The starting design is an antibody Fv, a heavy and a light variable domain, set against an AlpA family phage regulatory protein from Burkholderiaceae.

Target sequence: MATKVAIAQPAGGASLPTPEALPADGFTRWSGLKAFVPFSRETLRKRELEGRFPRRVHLGSARCAAWPNREIHRWLSDPAGYRAPEAA

Starting design: VH: EVQLVESGGGLVKPGGSLRLSCAASGYTFSSYGIHWVRQAPGKGLEWIGYIMIFADIAHYNEKFKTRFTISVDKAKNSAYLQMNSLRAEDTAVYYCTRFDFALIALDYWGQGTLVTVSS VL: DIQMTQSPSSLSASVGDRVTITCRASEDIDSRLAWYQQKPGKVPKLLIYDASSLQTGVPSRFSGTGSGTDYTLTISSLQPEDVATYFCQQLNAFSSTFGQGTKLEIK

Backbone model:
């Protein structure tokens, strides 16, 4: 089963828009995040605990982890310099 | 229909510069990435680098990082490869190819443009 | 940088044979691996993405397996039109590497 982003239709006219690869707002789960990070899920967890990667949140289901898109964008713009916000 | 068309290849002397263009059409340009890949005559595929268009962030093969630059013009749905200090070993067909973040793969390839570096 | 070692570098097989091509990464690439087919005189074409997922329009005789560092492309019953060079590629967010290629010929 494909976890898809819809592919633009062939056919010579304007096509249906594809979904945003990484929307500015909202959340992304691991399956979507995998394309934007250079490391394994395990390594991601280690960086997350060190404050070097955005902190996951749990949505709806207590076991449904996702990462805030705004923080993913911040990390993408400066991966080496990224620091997770302090917990309030 | 998704299309990628490379242009700007040609003959250049060692030490020269060349700018390749990749015109994209048939899809939402900013929702994908663009990779540049080259193939020397009779040889395999060599990855040069890529750009995440929505974020305007490029990454490079260390081999090319000091001489090659990838950029985009979102208004023109185009990506560019600026190549400086060219050497004979840079002679190759240069491809631009679309990166689909959902697949984590290069799903559409241009026809390529030939760059020949020779005295 | 992640090294991709592809083997064999060439092979010759008969129509109907089961063909396997392997690709080994120098470190765990978490299935960020694609396979491409390049027929003589043509541009590369995506066959397999995410290590094992078959691209639309690719015949079901092609399959991919593997995880971690070791990956395999299989052609279950070789056809004449499968004469090509096959490449694996690792794709992470910061870098990518192609294997050296495997040239497949029909006996």
């Amino acid at each position: 089963m494909a976890t898809k982003v819809a592919i633009a239709q062939p056919a010579g006219g304007a096509s249906l828009p594809t979904p945003e690869a990484l929307p500015a707002d909202g959340f992304t789960r691991w399956s979507g995040l995998k394309a934007f990070v250079p490391f394994s899920r395990e390594t991601l967890r280690k960086r997350e605990l060190e404050g070097r990667f955005p902190r996951r949140v749990h949505l709806g289901s207590a076991r449904c982890a996702a990462w805030p898109n705004r923080e993913i964008h911040r990390w993408l713009s400066d991966p080496a310099g990224y620091r997770a916000p302090e917990a309030a | 229909e998704v299309q990628l068309v490379e242009s700007g290849g040609g003959l250049v002397k060692p030490g020269g510069s060349l700018r390749l263009s990749c015109a994209a059409s048939g899809y939402t340009f900013s929702s994908y990435g663009i990779h540049w890949v080259r193939q020397a005559p009779g040889k395999g595929l060599e990855w040069i680098g890529y750009i995440m268009i929505f974020a305007d962030i490029a990454h490079y093969n260390e081999k090319f990082k000091t001489r090659f630059t990838i950029s985009v013009d979102k208004a023109k749905n185009s990506a560019y490869l600026q190549m400086n200090s060219l050497r004979a070993e840079d002679t190759a067909v240069y491809y631009c190819t679309r990166f689909d973040f959902a697949l984590i793969a290069l799903d559409y390839w241009g026809q390529g443009t030939l760059v020949t570096v020779s005295s | 940088d992640i090294q991709m070692t592809q083997s064999p570098s060439s092979l010759s097989a008969s129509v109907g044979d089961r063909v396997t091509i392997t690709c080994r990464a120098s470190e765990d690439i978490d299935s960020r691996l694609a396979w491409y087919q390049q027929k003589p005189g043509k541009v590369p074409k995506l066959l397999i993405y995410d290590a094992s997922s078959l691209q639309t329009g690719v015949p079901s005789r092609f399959s991919g397996t593997g995880s971690g560092t070791d990956y395999t492309l299989t052609i279950s019953s070789l056809q004449p039109e499968d004469v090509a060079t096959y490449f694996c590629q690792q794709l992470n967010a910061f870098s990518s590497t192609f294997g050296q290629g495997t040239k497949l010929e029909i006996k």

Numbering runs sequentially along each chain. Residues marked heavy or light are the antibody's, and the others are the target's. Every structure and outcome here is a computer prediction, with no laboratory measurement behind it.

The heavy chain lays hydrophobic side chains from CDR-H2 and CDR-H3 over the target's Ala35, Phe36, Leu76 and their neighbours. The light chain meets Lys34 with charged groups and rests CDR-L3 around Pro38. Each variant is built on, and compared with, the best design so far, called the incumbent.

What happens with heavy Phe101→Val and light Arg32→Trp? Predicted binding is sharply reduced. In the incumbent, heavy Phe101 in CDR-H3 covers Ala21, Ala35 and Phe36, while light Arg32 in CDR-L1 lies against Lys34 and hydrogen-bonds to the backbone of Lys34, Val37 and Phe39. Valine has less reach and tryptophan fewer hydrogen-bond donors, so either could explain why no reliable complex emerges.

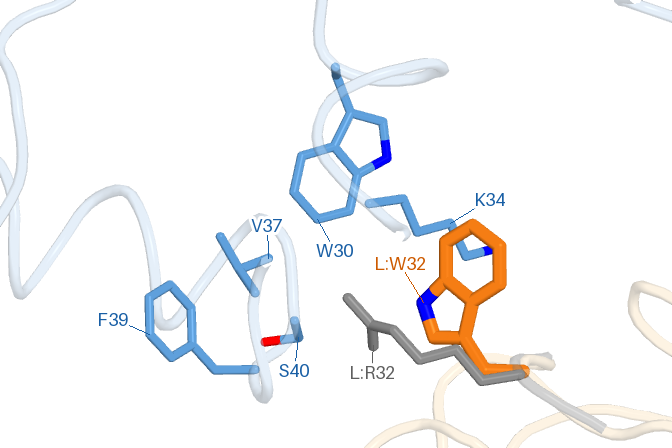
Light Arg32→Trp overlaid on the earlier pose, with the old side chain gray, the new one orange, and target Lys34, Val37 and Phe39 blue. Dashes in these pictures mark polar contacts in a single prediction; some don't hold up in repeat predictions, and the text doesn't count them.

How do heavy Ser31→Ala and light Arg32→Leu fare? Predicted binding is greatly reduced. Heavy Ser31 in CDR-H1 only grazes the stretch from Thr18 to Ala21. The light-chain swap, which removes a hydrogen-bonding group, is the likelier cause, though this pair cannot establish that.

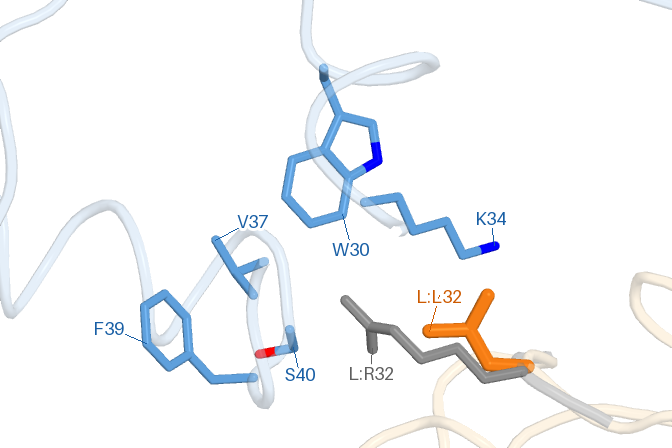
Light Arg32→Leu overlaid near Lys34, Val37 and Phe39.

What does light Ala93→Ser do? It leaves predicted binding much reduced, with no dependable pose. This CDR-L3 alanine nestles against Phe36 and Val37. Serine adds only a hydroxyl, but that may be too bulky or too polar for such a spot.

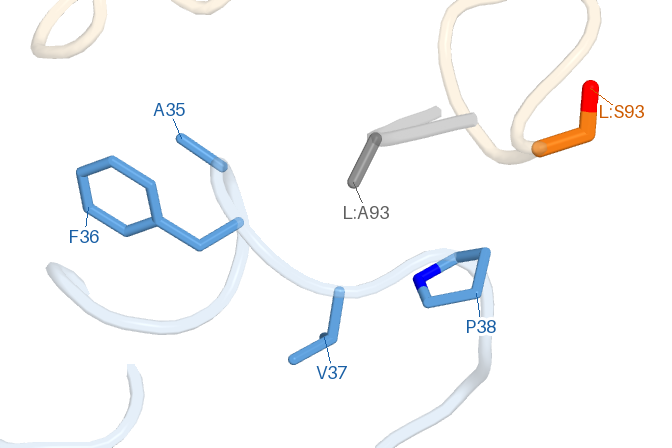
Light Ala93→Ser overlaid near Phe36 and Val37.

And light Arg32→Leu by itself? Predicted binding is sharply reduced, so this swap alone is enough to unsettle the complex. Arginine's guanidinium can donate hydrogen bonds to several backbone carbonyls at once, here where the helix bearing Lys34 gives way to a loop. Leucine can donate none, which probably explains the loss.

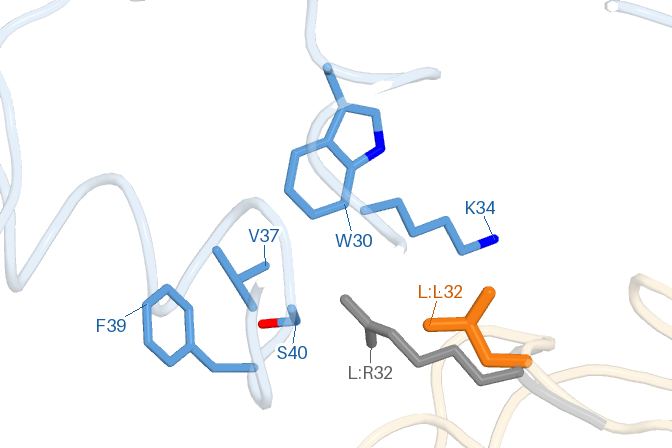
Light Arg32→Leu overlaid beside Trp30, Lys34, Val37 and Phe39.

What comes of light Asn92→Leu? Predicted binding is improved, and the variant becomes the incumbent. Both side chains rest on Pro38 from CDR-L3, but leucine plausibly suits the nonpolar proline ring better than an amide does. Nearby, light Phe94 gains contact with Leu76, while light Asp30 loses a backbone hydrogen bond with Lys34.

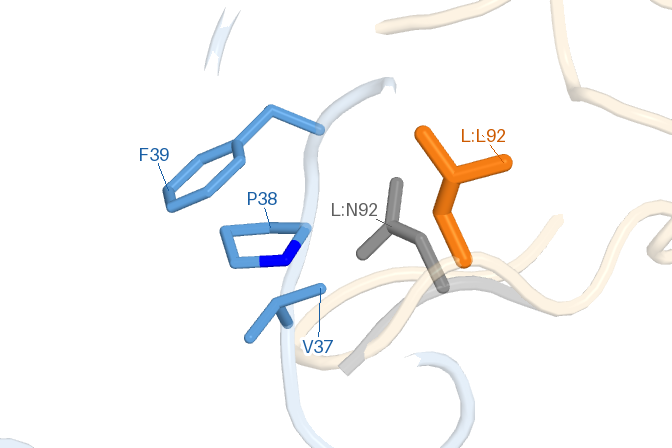
Light Asn92→Leu beside Val37, Pro38 and Phe39.

What about heavy Ser31→Asp with heavy Phe54→Asn? Predicted binding is greatly reduced. In this incumbent, heavy Ser31 hydrogen-bonds to the Thr18 backbone, and heavy Phe54 in CDR-H2 sits among Ala21, Leu22, Phe36, His73 and Leu76. Aspartate adds a charge at the first site and asparagine puts a small polar group in the largely hydrophobic second. Either may be responsible.

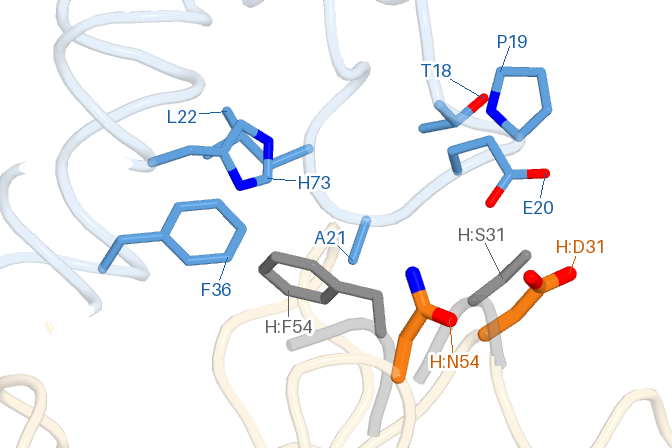
Heavy Ser31→Asp and Phe54→Asn near Thr18, Leu22, Phe36 and His73.

How does heavy Phe54→Ile compare? Predicted binding is again much reduced, and no convincing pose remains. Isoleucine is still hydrophobic, so the patch around Phe36 and His73 seems to need more than that, perhaps the length and flat face of a ring.

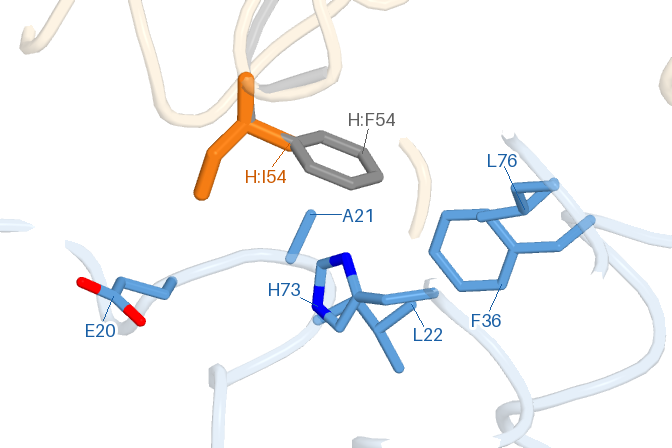
Heavy Phe54→Ile overlaid near Leu22, Phe36, His73 and Leu76.

What follows from heavy Phe54→Glu and heavy Phe101→Leu? Together they leave predicted binding sharply reduced. Both original rings touch Ala21 and Phe36. Glutamate brings a charge to that nonpolar surface and leucine offers less area to cover it, but their effects cannot be separated.

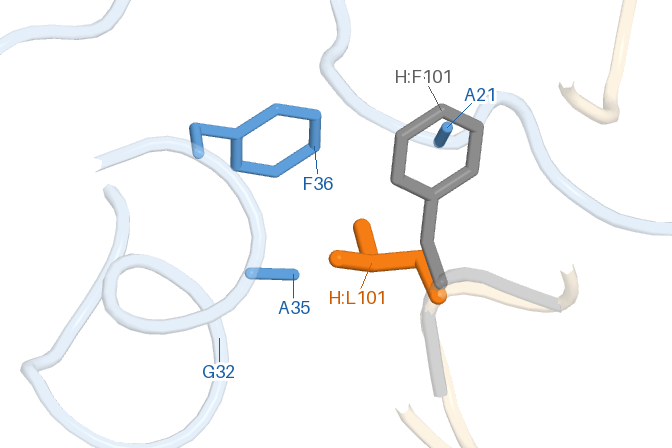
Heavy Phe101→Leu overlaid near Ala21, Ala35 and Phe36.

Where do heavy Ser31→Thr and heavy Ile104→Val lead? Predicted binding is reduced. The threonine loses serine's hydrogen bond to Thr18 and only brushes the target. In CDR-H3, the valine keeps isoleucine's contacts with Lys34 and Ala35, though with one carbon fewer. The lost bond or looser packing could account for the decline.

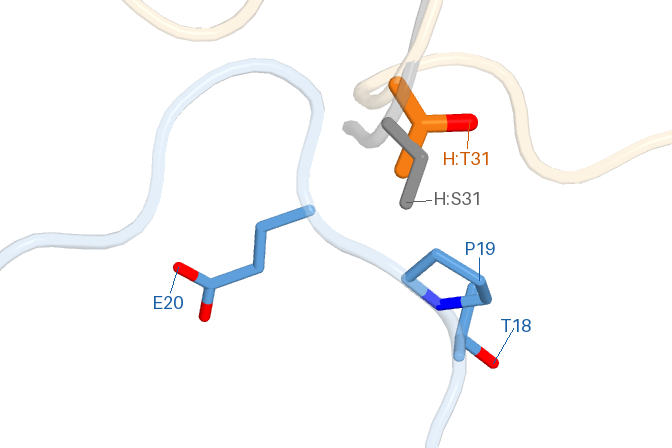
Heavy Ser31→Thr beside Thr18, Pro19 and Glu20.

What is the effect of heavy Ser31→Asn with light Asp28→Thr? Predicted binding is improved, and both swaps are carried forward. The asparagine hydrogen-bonds to Thr18, where serine bonded to the backbone. Light position 28 in CDR-L1 has no steady contact before or after, yet nearby light Asp30 now touches Trp30 and hydrogen-bonds to the Arg41 backbone. The gain could come from either chain.

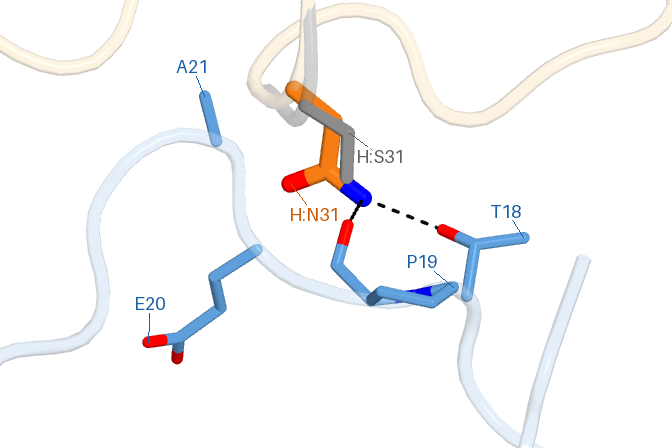
Heavy Ser31→Asn beside Thr18, Pro19, Glu20 and Ala21.

How do heavy Thr28→Ile and light Ala93→Leu turn out? Predicted binding is greatly reduced. Heavy Thr28 in CDR-H1 scarcely reaches Thr18, whereas light Ala93 now sits close enough to Val37 for their backbones to hydrogen-bond. Leucine may crowd that approach. Given the serine result, limited room is a plausible explanation, although the heavy-chain swap may contribute.

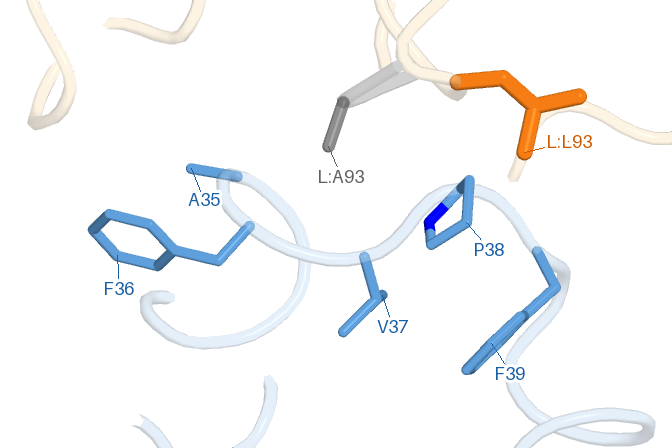
Light Ala93→Leu overlaid near Phe36, Val37 and Pro38.

What does heavy Ile104→Leu bring? Predicted binding is sharply reduced, with no trustworthy pose. The two residues have the same size and differ in where they branch. This suggests that shape matters against Lys34 and Ala35, or within CDR-H3 itself, though the contacts do not reveal how.

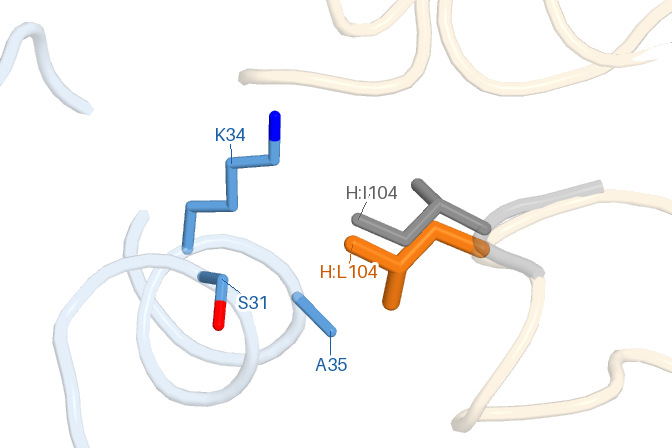
Heavy Ile104→Leu overlaid near Lys34 and Ala35.

And heavy Gly33→Ala with light Thr28→Asn? With these, predicted binding is improved, and the variant takes over as incumbent. Light Asn28 reaches Ser40, a polar neighbour that the threonine did not steadily touch. Heavy position 33 makes no steady contact either way, though alanine might stiffen CDR-H1. Heavy Asn31 gives up its hydrogen bond to Thr18. Neither swap can be credited alone.

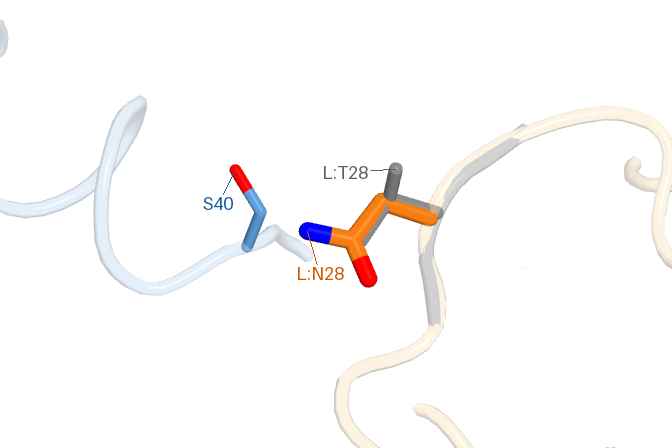
Light Thr28→Asn beside Ser40, with the old binder overlaid on the new pose.

What happens with heavy Phe54→Gly and light Phe94→Tyr? Predicted binding is much reduced. Glycine removes the ring that fills the space by Leu22, Phe36 and His73. Tyrosine adds a hydroxyl where light Phe94 in CDR-L3 meets Pro38, Trp75, Leu76 and Pro79. Since losing the heavy-chain ring has been costly before, this says little about tyrosine.

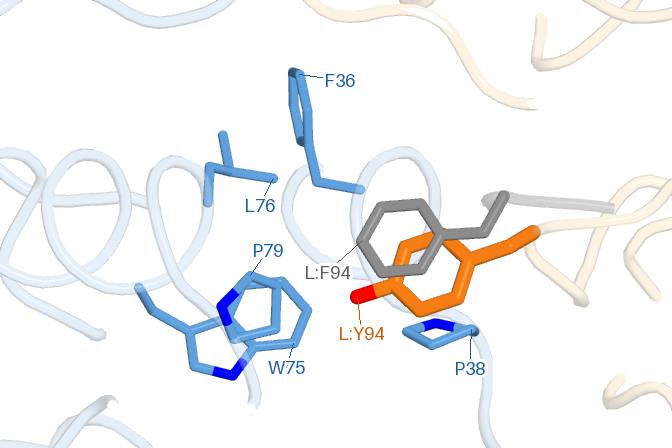
Light Phe94→Tyr overlaid near Pro38, Trp75, Leu76 and Pro79.

How do heavy Asn31→Val and heavy Ile104→Trp compare? They leave predicted binding greatly reduced. Heavy Asn31 now rests on Thr18 and hydrogen-bonds to the Pro19 backbone, which a valine side chain cannot do. Tryptophan may also be too large for isoleucine's place against Lys34 and Ala35.

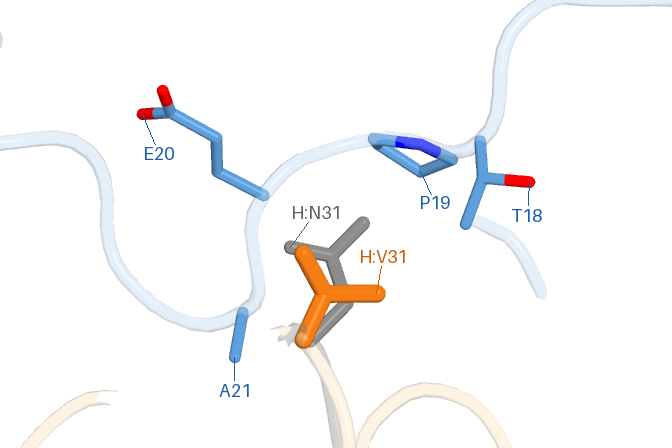
Heavy Asn31→Val overlaid near Thr18 and Pro19.

What results from light Ser31→Gly and light Phe94→Thr? Predicted binding is sharply reduced. Light Ser31 only skims Lys34, but glycine could loosen CDR-L1. Threonine is probably too small and polar to cover Trp75 and the flanking prolines as the ring does. Both remain possible causes.

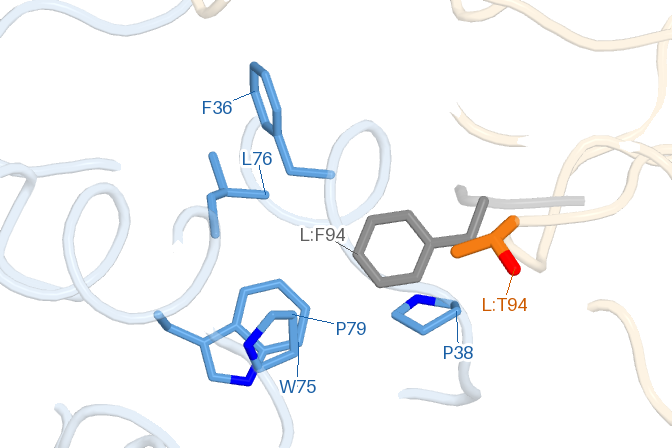
Light Phe94→Thr overlaid near Pro38, Trp75 and Pro79.

What about heavy Ala102→Trp with light Asp50→Gln? Predicted binding is much reduced, and the complex has no reliable arrangement. Light Asp50 in CDR-L2 forms a salt bridge with Lys34 that neutral glutamine cannot preserve. Heavy Ala102 has no steady target contact, but a bulky replacement could disturb CDR-H3.

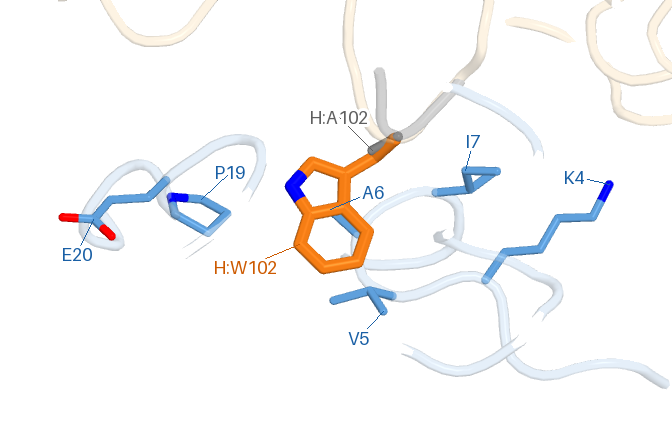
Heavy Ala102→Trp overlaid near Lys4 through Ile7, Pro19 and Glu20.

The best design overall carries heavy Ser31→Asn and Gly33→Ala with light Asp28→Asn and Asn92→Leu. Its predicted binding is greatly improved over the start, and its interface is modelled with confidence.

Final design: VH: EVQLVESGGGLVKPGGSLRLSCAASGYTFSNYAIHWVRQAPGKGLEWIGYIMIFADIAHYNEKFKTRFTISVDKAKNSAYLQMNSLRAEDTAVYYCTRFDFALIALDYWGQGTLVTVSS VL: DIQMTQSPSSLSASVGDRVTITCRASENIDSRLAWYQQKPGKVPKLLIYDASSLQTGVPSRFSGTGSGTDYTLTISSLQPEDVATYFCQQLLAFSSTFGQGTKLEIK

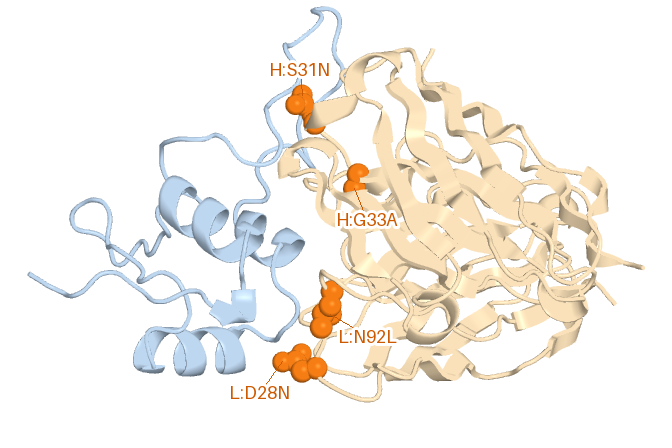
The final complex, with the target pale blue, the binder pale orange, and side chains that differ from the start as orange spheres.

For this target, the predictions favor close-fitting nonpolar side chains around Phe36 and Pro38. Single swaps support phenylalanine at heavy 54, isoleucine at heavy 104, alanine at light 93 and leucine at light 92. They also support arginine at light 32, which bonds to the backbone from Lys34 to Phe39.

Phenylalanines at heavy 101 and light 94, and the light Asp50 salt bridge to Lys34, look worth keeping, though they are changed only in pairs. On similarly paired evidence, the predictions favor asparagines at the edges, at heavy 31 by Thr18 and light 28 by Ser40, along with alanine at heavy 33. They disfavor giving up the arginine's hydrogen bonds, enlarging light 93, or assuming that one hydrophobic side chain can stand in for another in the centre of the interface.